The target is a glyoxalase from the DPANN group.

Target sequence: MEKEMNSVVHFEIPFDDKKRASAFYEKVFGWQLQDIEEMDYVIARTGETDPKTFMLKKIGIINGGMYKRDEKSSPTPVLVIDVPDINSKLKEIQENGGEITKEKSTIGDMGYYAQAKDTEGNIIGIWETIKK

Starting nanobody, numbered sequentially along the chain: QVQLVESGGGLVQPGGSLRLSCVDSRSIKRYILMNWYRQAPGKERELVAALTYKGRTTYADSVKGRFTISRDNAKNTVYLQMRDLKPEDTAVYYCNLEELVPKDGNPWGQGTQVTVSS

The predicted pose of the binder on its target:
């Protein structure tokens, strides 16, 4: 039986005040932030690029996003796990003690996204990239 | 990694126009954000224009009203139309396209030189 490892490829951080949160991560950790206003989402870049090649300097760096906190969103940072088939993985999550907290939705032509609680009550994100 | 191909740079007189192109071998509908940066000698790279997946545009104050970012999804191309060019626009211009959840990093181009002088 082949069981692939599903990697953490993204993270999401909730905020109450976009400018305040952005300033904090930019000043304290040097993150490069970019606002996507129509999605109410901030792209968070955490990796330095080589000034000559513009490639990431290190492997294993992940980028993330920041989003406006609301009553139905996670109150804490969320790890986002990449999966090859989100429908199959959501079923597997439910069969192993997890609970779907945000139903699968299609994010443009980019991917499918859902959220679930693990057995410990933590909210995790599940992402499948749409192949072109 | 996929590499982007920028083109359209060159030497132009003040007041002139150029259109930069950035071509990706894959569908550009995969990107949440499409950016043009520029870097003049001895200066840090600066964001010049950005276009989001749904079409919202943002411009640096120094280029507002003169530059227009756009795309053609059918040609997998992102454009920067530059009008009323000034000597201070002289720089290497770079295209950068970003996925919402990148697995292998986001592609950058090699840059295209724009020189504005009489």
């Amino acid at each position: 039986m082949e069981k692939e490892m599903n990697s953490v490829v993204h993270f999401e951080i909730p905020f109450d005040d976009k400018k305040r949160a952005s300033a904090f991560y930019e000043k304290v950790f040097g993150w490069q932030l970019q606002d996507i206003e129509e999605m109410d989402y901030v792209i968070a870049r955490t990796g330095e690029t080589d000034p000559k090649t513009f490639m990431l300097k290190k492997i294993g760096i992940i980028n993330g996003g920041m989003y406006k906190r609301d009553e139905k969103s996670s109150p804490t940072p969320v790890l986002v796990i990449d999966v090859p088939d989100i429908n199959s993985k959501l079923k597997e999550i439910q069969e192993n003690g997890g609970e779907i907290t945000k139903e699968k939705s299609t994010i443009g032509d980019m991917g499918y996204y859902a959220q679930a609680k693990d057995t410990e009550g933590n909210i995790i994100g599940i992402w499948e990239t749409i192949k072109k | 990694q996929v590499q982007l191909v920028e083109s359209g740079g060159g030497l132009v007189q003040p007041g002139g126009s150029l259109r930069l192109s950035c071509v990706d071998s894959r569908s550009i509908k995969r990107y949440i954000l499409m950016n043009w940066y520029r870097q003049a000698p001895g200066k840090e790279r600066e964001l010049v224009a950005a276009l989001t997946y749904k079409g919202r545009t943002t411009y640096a104050d120094s280029v507002k009203g003169r530059f227009t970012i756009s795309r053609d999804n059918a040609k997998n191309t992102v454009y920067l139309q530059m009008r009323d060019l000034k000597p201070e626009d002289t720089a290497v211009y770079y295209c950068n396209l970003e996925e919402l959840v990148p697995k292998d990093g986001n592609p950058w181009g090699q840059g295209t030189q724009v020189t504005v002088s009489s």

Every structure and every effect on binding described here is computed by a structure prediction model, not measured.

## Design 1: K29R

K29R leaves predicted binding about where it starts. In the nanobody's CDR1, K29 lies against the target's D109 and forms a salt bridge with it. Arginine keeps the positive charge and the contact but loses the bridge, while the binder's Q3 picks up the target's F54. That particular bridge seems dispensable, and the starting sequence remains the baseline.

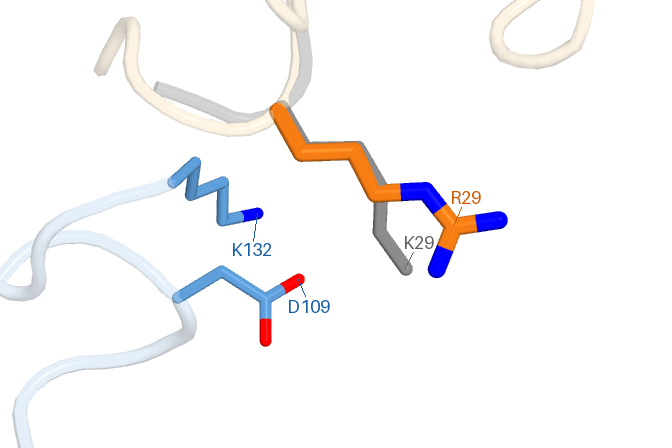
K29R near the target's D109 and K132, with the old side chain in gray, the new one in orange and target residues in blue. The close-ups each come from a single predicted structure, whose polar contacts are dashed; the text follows the consensus of the predictions, so the two can differ.

## Design 2: L100M

With L100M, the design scores about level with the baseline. L100, in CDR3, rests against the target's aromatic Y41 and W127. The more flexible methionine keeps Y41 and trades W127 for I107 and M110. The binder's I32 and L33 add hydrophobic contacts, while its E98 and V101 give up some packing. This looks like an even exchange, and leucine stays.

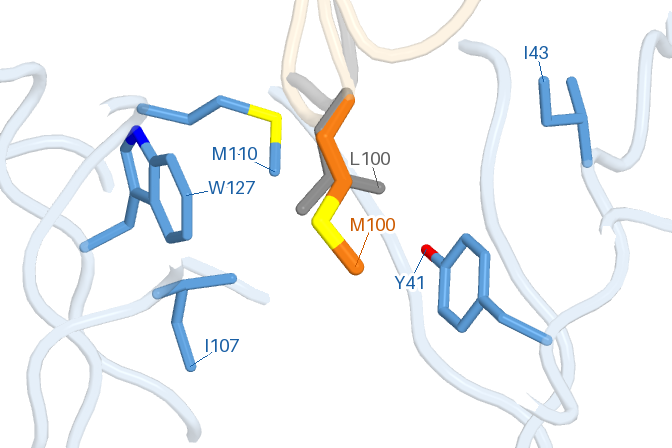
L100M among the target's Y41, I43, I107, M110 and W127.

## Design 3: L33V

L33V makes no real difference to computed binding. Valine is a carbon shorter than leucine, yet from this CDR1 position it still reaches the target's Q34 and I36. The binder's framework residue R45 also meets the target's P51. The smaller side chain appears sufficient, but it is not adopted.

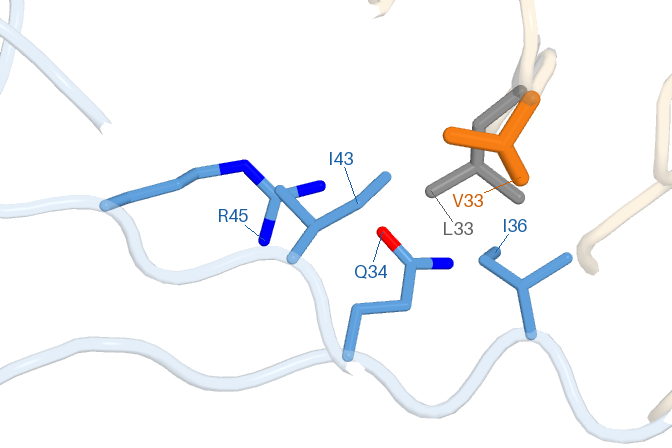
L33V beside the target's Q34, I36, I43 and R45.

## Design 4: L100Q

L100Q comes out behind in the prediction. The model can no longer place the nanobody with confidence, so there are no new contacts to interpret. Glutamine is close to methionine in size but ends in a polar amide. The likely problem is putting that amide where leucine meets the target's Y41 and W127, on a greasy surface that offers little compensation for shedding water.

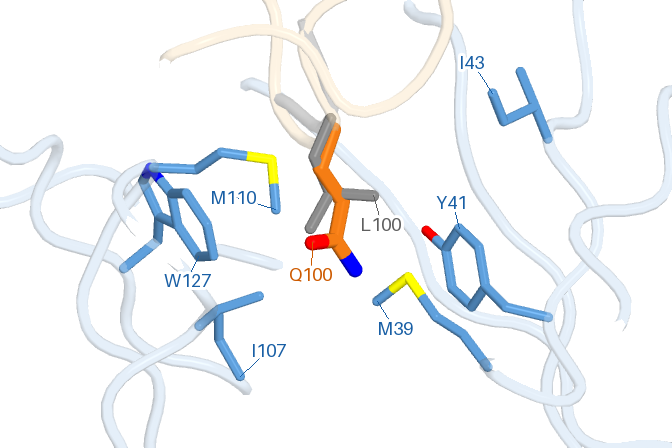
L100Q with the target's M39, Y41, I43, I107, M110 and W127.

## Design 5: G55A

The modelled interaction holds steady with G55A. This CDR2 glycine only grazes the target's E38, and alanine makes no consistent contact with the target. The added methyl group seems to be tolerated without finding anything to do, so the baseline keeps glycine.

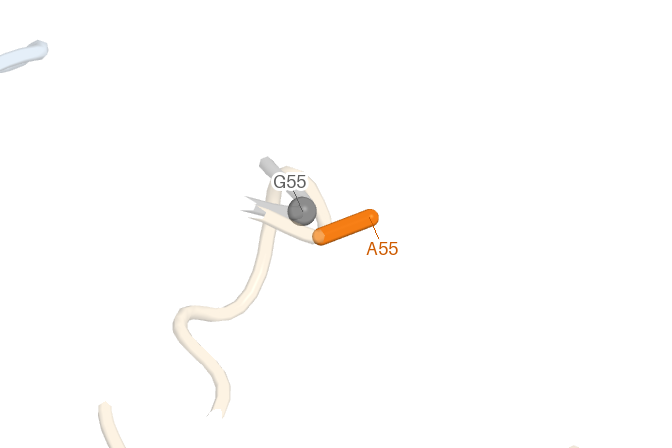
G55A, with no target residue near enough to be drawn.

## Design 6: L33I

L33I is predicted to bind about as well as the baseline. Isoleucine covers the same target residues as leucine, Q34 and I36. Together with the valine result, this suggests that position 33 accepts an aliphatic side chain without much regard for its branching. Leucine is retained.

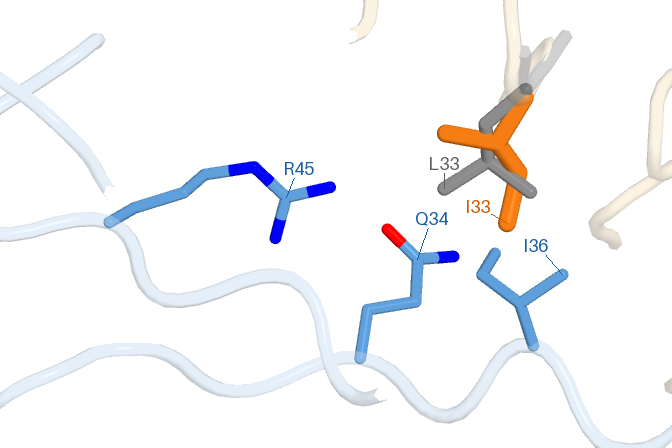
L33I next to the target's Q34, I36 and R45.

## Design 7: I32L/L100T

Computed binding falls sharply with I32L/L100T. In the baseline, CDR1's I32 sits against the target's M39 and M110, and the binder's L100 against Y41 and W127. After the mutations, no reliable binding pose emerges. Threonine is smaller and more polar than leucine, so the result fits the one for glutamine at position 100. But I32L also reshapes a hydrophobic contact, and the two effects cannot be separated.

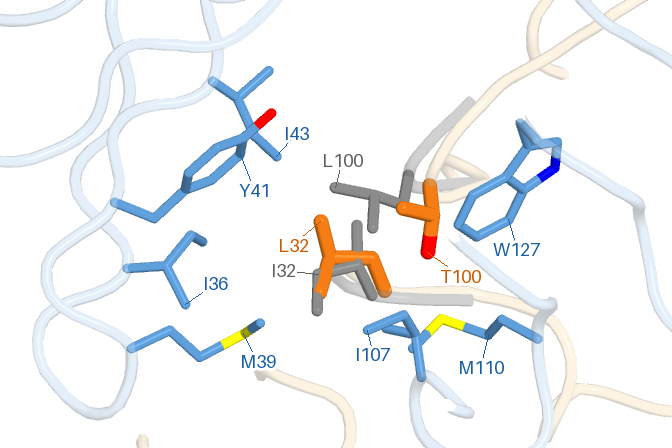
I32L/L100T amid the target's I36, M39, Y41, I43, I107, M110 and W127.

## Design 8: P102S

P102S scores above the baseline. The contacts do not explain why: proline and serine alike only brush the target's V9. Replacing proline frees the backbone, which might let CDR3 settle more comfortably, though that is speculation. P102S is carried forward as the new baseline.

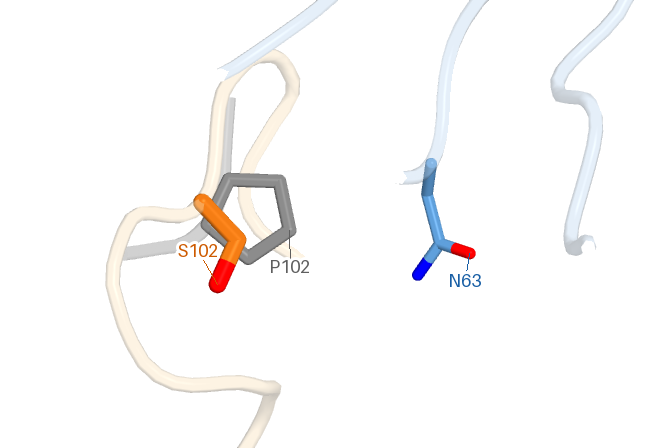
P102S near the target's N63.

## Design 9: S27W

S27W has little effect on the modelled interaction. In the current baseline, this CDR1 serine just skims the target's K132, whereas tryptophan spreads across D109, I130 and K132. The binder's K29 also recovers its salt bridge to the target's D109, and the binder's W108 meets the target's P51. Extra contact is not automatically useful, perhaps because this patch is largely charged and a poor match for a big aromatic ring. Serine stays.

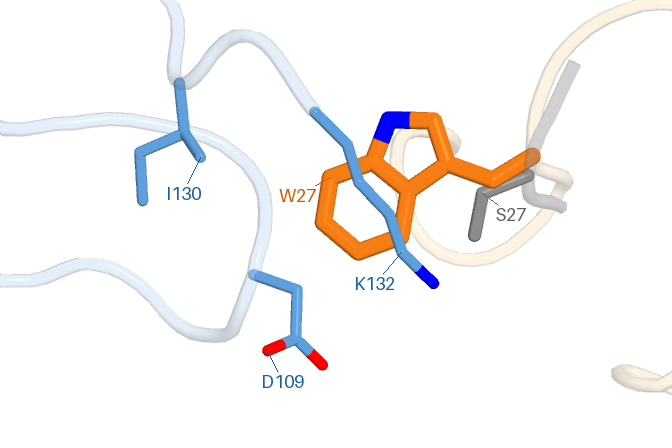
S27W against the target's D109, I130 and K132.

## Design 10: E98D

E98D ties with the baseline in the prediction. E98, in CDR3, lies along the target's R45 and forms a salt bridge with it. The shorter aspartate loses the packing but keeps the bridge, suggesting that charge matters more here than length. The binder's Y53 also loses its hydrogen bonds to the target's D109, with no evident overall cost. The baseline keeps glutamate.

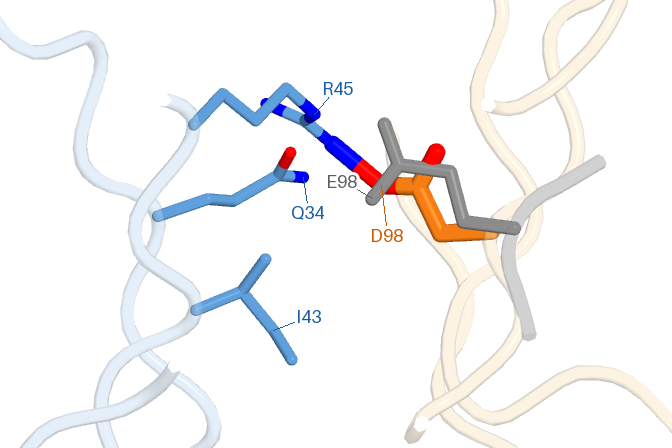
E98D alongside the target's Q34, I43 and R45.

## Design 11: A50L

Computed binding goes up with A50L. Alanine at this CDR2 position hardly reaches the target's Q34, while leucine is long enough to sit against it. The binder's L100 also gains contact with the target's M110. Glutamine has a nonpolar stem beneath its amide, and leucine plausibly fills a gap beside it. The baseline now carries A50L/P102S.

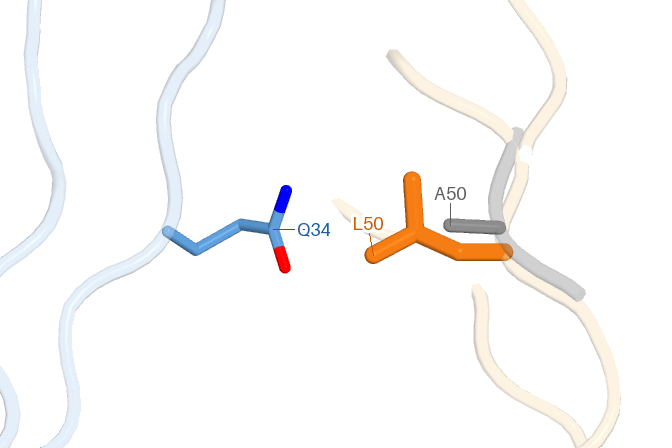
A50L beside the target's Q34.

## Design 12: Y31D

Y31D is predicted to bind more weakly. The CDR1 tyrosine makes only glancing contact with the target's M110, and aspartate finds no lasting partner. The changes show up elsewhere. The binder's Y53 loses the target's G108 and a hydrogen bond to the backbone of D109, and the binder's R45 leaves the target's F54. New contacts with the target's M39 and T49 do not make up the difference.

Tyrosine may help support the neighboring loops, or a negative charge may be unwelcome near this acidic part of the target. The mutation is dropped.

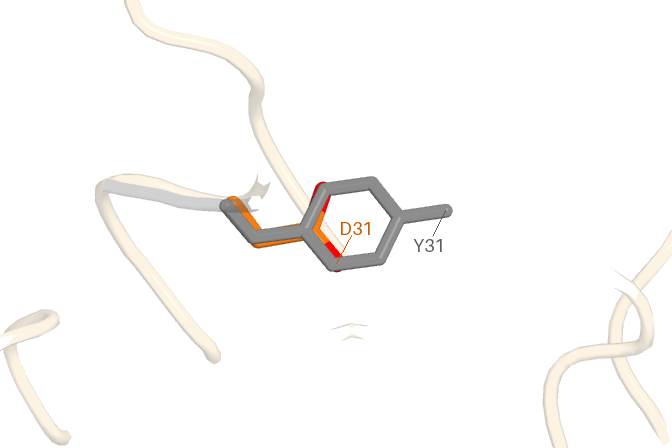
Y31D, with no target residue within drawing range.

## Design 13: L100I/V101W

L100I/V101W comes out far behind in the prediction. Isoleucine keeps leucine's target partners, Y41, M110 and W127. Next to it in CDR3, V101 sits against the target's V9, H10 and W127; tryptophan gives up V9 and extends to E12 and Y113. The binder's Y53 also loses a hydrogen bond to the target's D109.

A tryptophan too bulky for valine's place is a reasonable guess. However, neither mutation is tested alone, and isoleucine's branching could also matter.

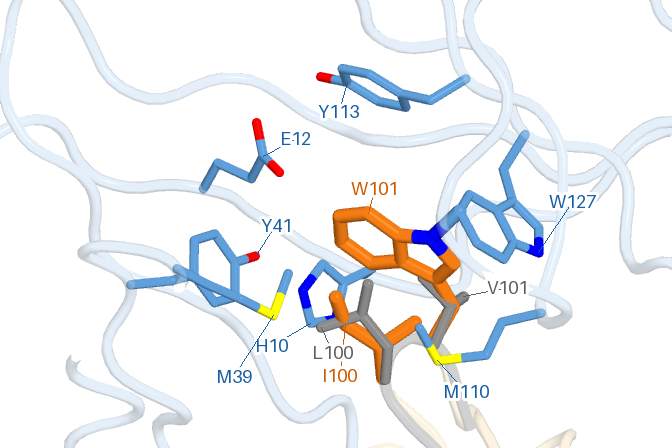
L100I/V101W among the target's H10, E12, Y41, M110, Y113 and W127.

## Design 14: L100F

For L100F, predicted binding is essentially unchanged. Phenylalanine retains the target's Y41, M110 and W127 and adds M39, I43 and I107. This hydrophobic patch appears to have room for a ring, but as with methionine, reaching new residues brings no clear benefit. The baseline still has leucine.

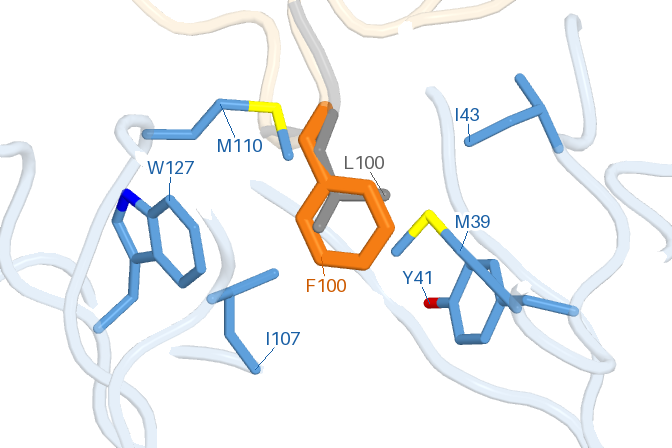
L100F surrounded by the target's M39, Y41, I43, I107, M110 and W127.

## Design 15: K54Y/L100F

The modelled interaction gets stronger with K54Y/L100F. In CDR2, K54 lies against the target's E38 without forming a salt bridge. Tyrosine keeps that contact and adds M39, whose side chain suits an aromatic ring. F100 again spreads across the hydrophobic patch, this time without the target's M110. The binder's Y53 adds packing with the target's D109, and its R56 gains a backbone hydrogen bond to E38, while its I32 and R45 lose the target's M39 and F54, respectively.

Because L100F alone is neutral on the same baseline, the gain points to K54Y, either by itself or in cooperation with phenylalanine. Both mutations join the baseline.

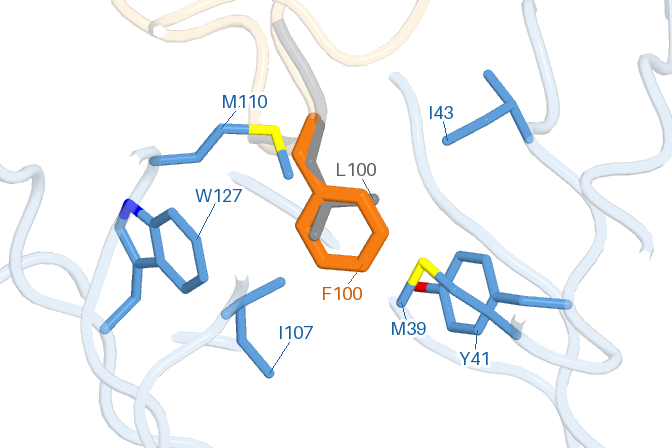
The L100F half of the pair, with the target's M39, Y41, I43, I107, M110 and W127.

## Design 16: K29E/K103T

K29E/K103T scores below the baseline. Glutamate at binder position 29 puts a negative charge close to the target's negative D109. In CDR3, K103 lies against the target's V9 and forms a salt bridge with D82; threonine still touches D82 but loses both V9 and the bridge. The binder's V101 also slips off V9, while its L33 gains the target's I43. Charge repulsion and the missing bridge are both plausible causes, and this design cannot tell them apart. Both lysines stay.

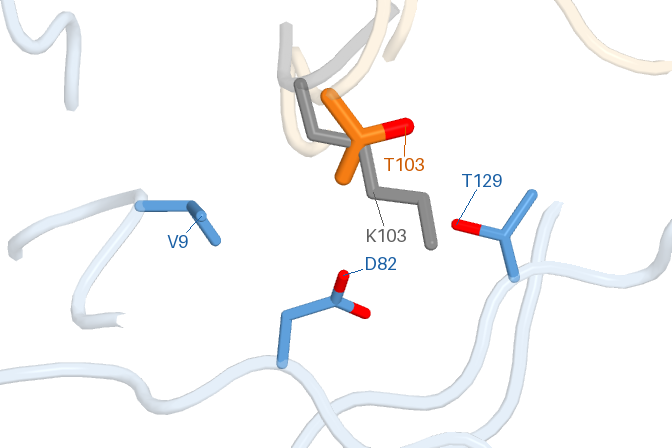
The K103T half of the pair, with the target's V9, D82 and T129.

## Design 17: L33V/E98Y

Computed binding goes down with L33V/E98Y. Valine now touches the target's Q34 but not I36. Tyrosine lies against the target's I43 and R45, but cannot form glutamate's salt bridge, and the binder's F100 loses I43. New hydrogen bonds, from the binder's N35 and N96 to the target's Q34 and R45, do not offset this.

L33V is neutral on the starting sequence, and E98D keeps its charge without penalty, so suspicion falls on E98Y. The baseline has since changed, though, and valine may share the cost. Neither is kept.

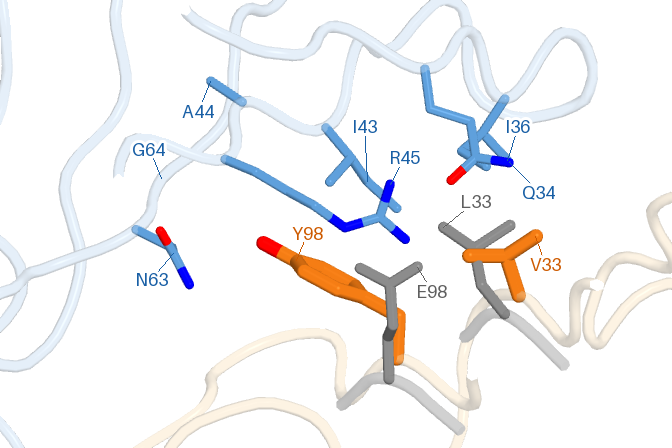
L33V/E98Y near the target's Q34, I36, I43, R45 and N63.

## Design 18: R30L/I32A

R30L/I32A is predicted to bind much more weakly. In the baseline's CDR1, R30 only lightly touches the target's M110, T129 and K132, while I32 nestles against I36, I43 and M110. With both replaced, the model finds no pose it can trust. Alanine would remove most of a well-placed hydrophobic side chain, which makes it the natural suspect, but the loss of arginine is not tested separately.

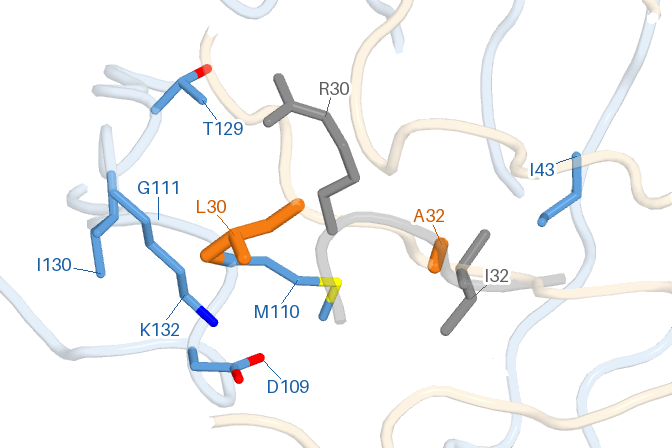
R30L/I32A with the target's I43, D109, M110, T129, I130 and K132.

## What this target wants

The best design overall is design 15, carrying A50L/K54Y/L100F/P102S. It scores far above the starting nanobody, and its predicted interface is moderately confident.

Final sequence: QVQLVESGGGLVQPGGSLRLSCVDSRSIKRYILMNWYRQAPGKERELVALLTYYGRTTYADSVKGRFTISRDNAKNTVYLQMRDLKPEDTAVYYCNLEEFVSKDGNPWGQGTQVTVSS

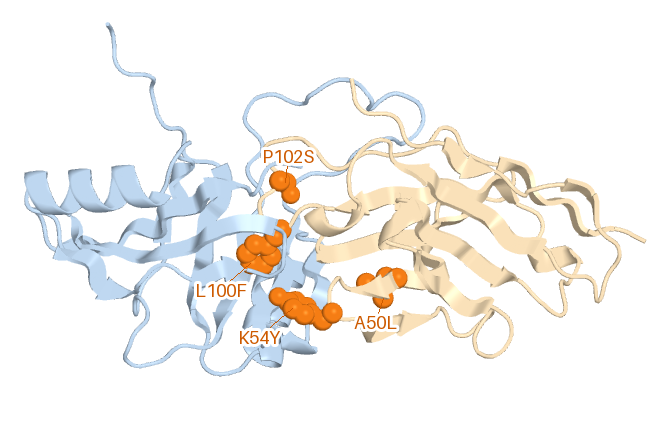
The final complex, with the target in pale blue, the nanobody in pale orange and the side chains that differ from the start as orange spheres.

The predictions favor a hydrophobic center. Binder positions 32 and 100 cover the target's I36, M39, Y41, I43, I107, M110 and W127 between them. Leucine, methionine and phenylalanine all serve at 100, while isoleucine at 32 and a compact valine at 101 are the best-supported choices. Position 33 accepts several aliphatic residues.

The computed gains come from around that center: leucine at 50 against the target's Q34, tyrosine at 54 against E38 and M39 (tested alongside F100), and serine at 102, for reasons the contacts leave open.

Around the rim, the predictions favor complementary charges: an acid at 98 for the target's R45, and lysines at 29 and 103 for D109 and D82. The binder's T52, Y53 and R56 also make polar contacts with the target's E37, E38 and D109, though none is mutated here.

The predictions argue against glutamine at 100 and aspartate at 31. On the less certain evidence of paired mutations, they also discourage altering I32, threonine at 100, great bulk at 101 and disturbing the rim's charge pairs. Simply touching more of the target, as tryptophan at 27 does, is not enough to raise predicted binding.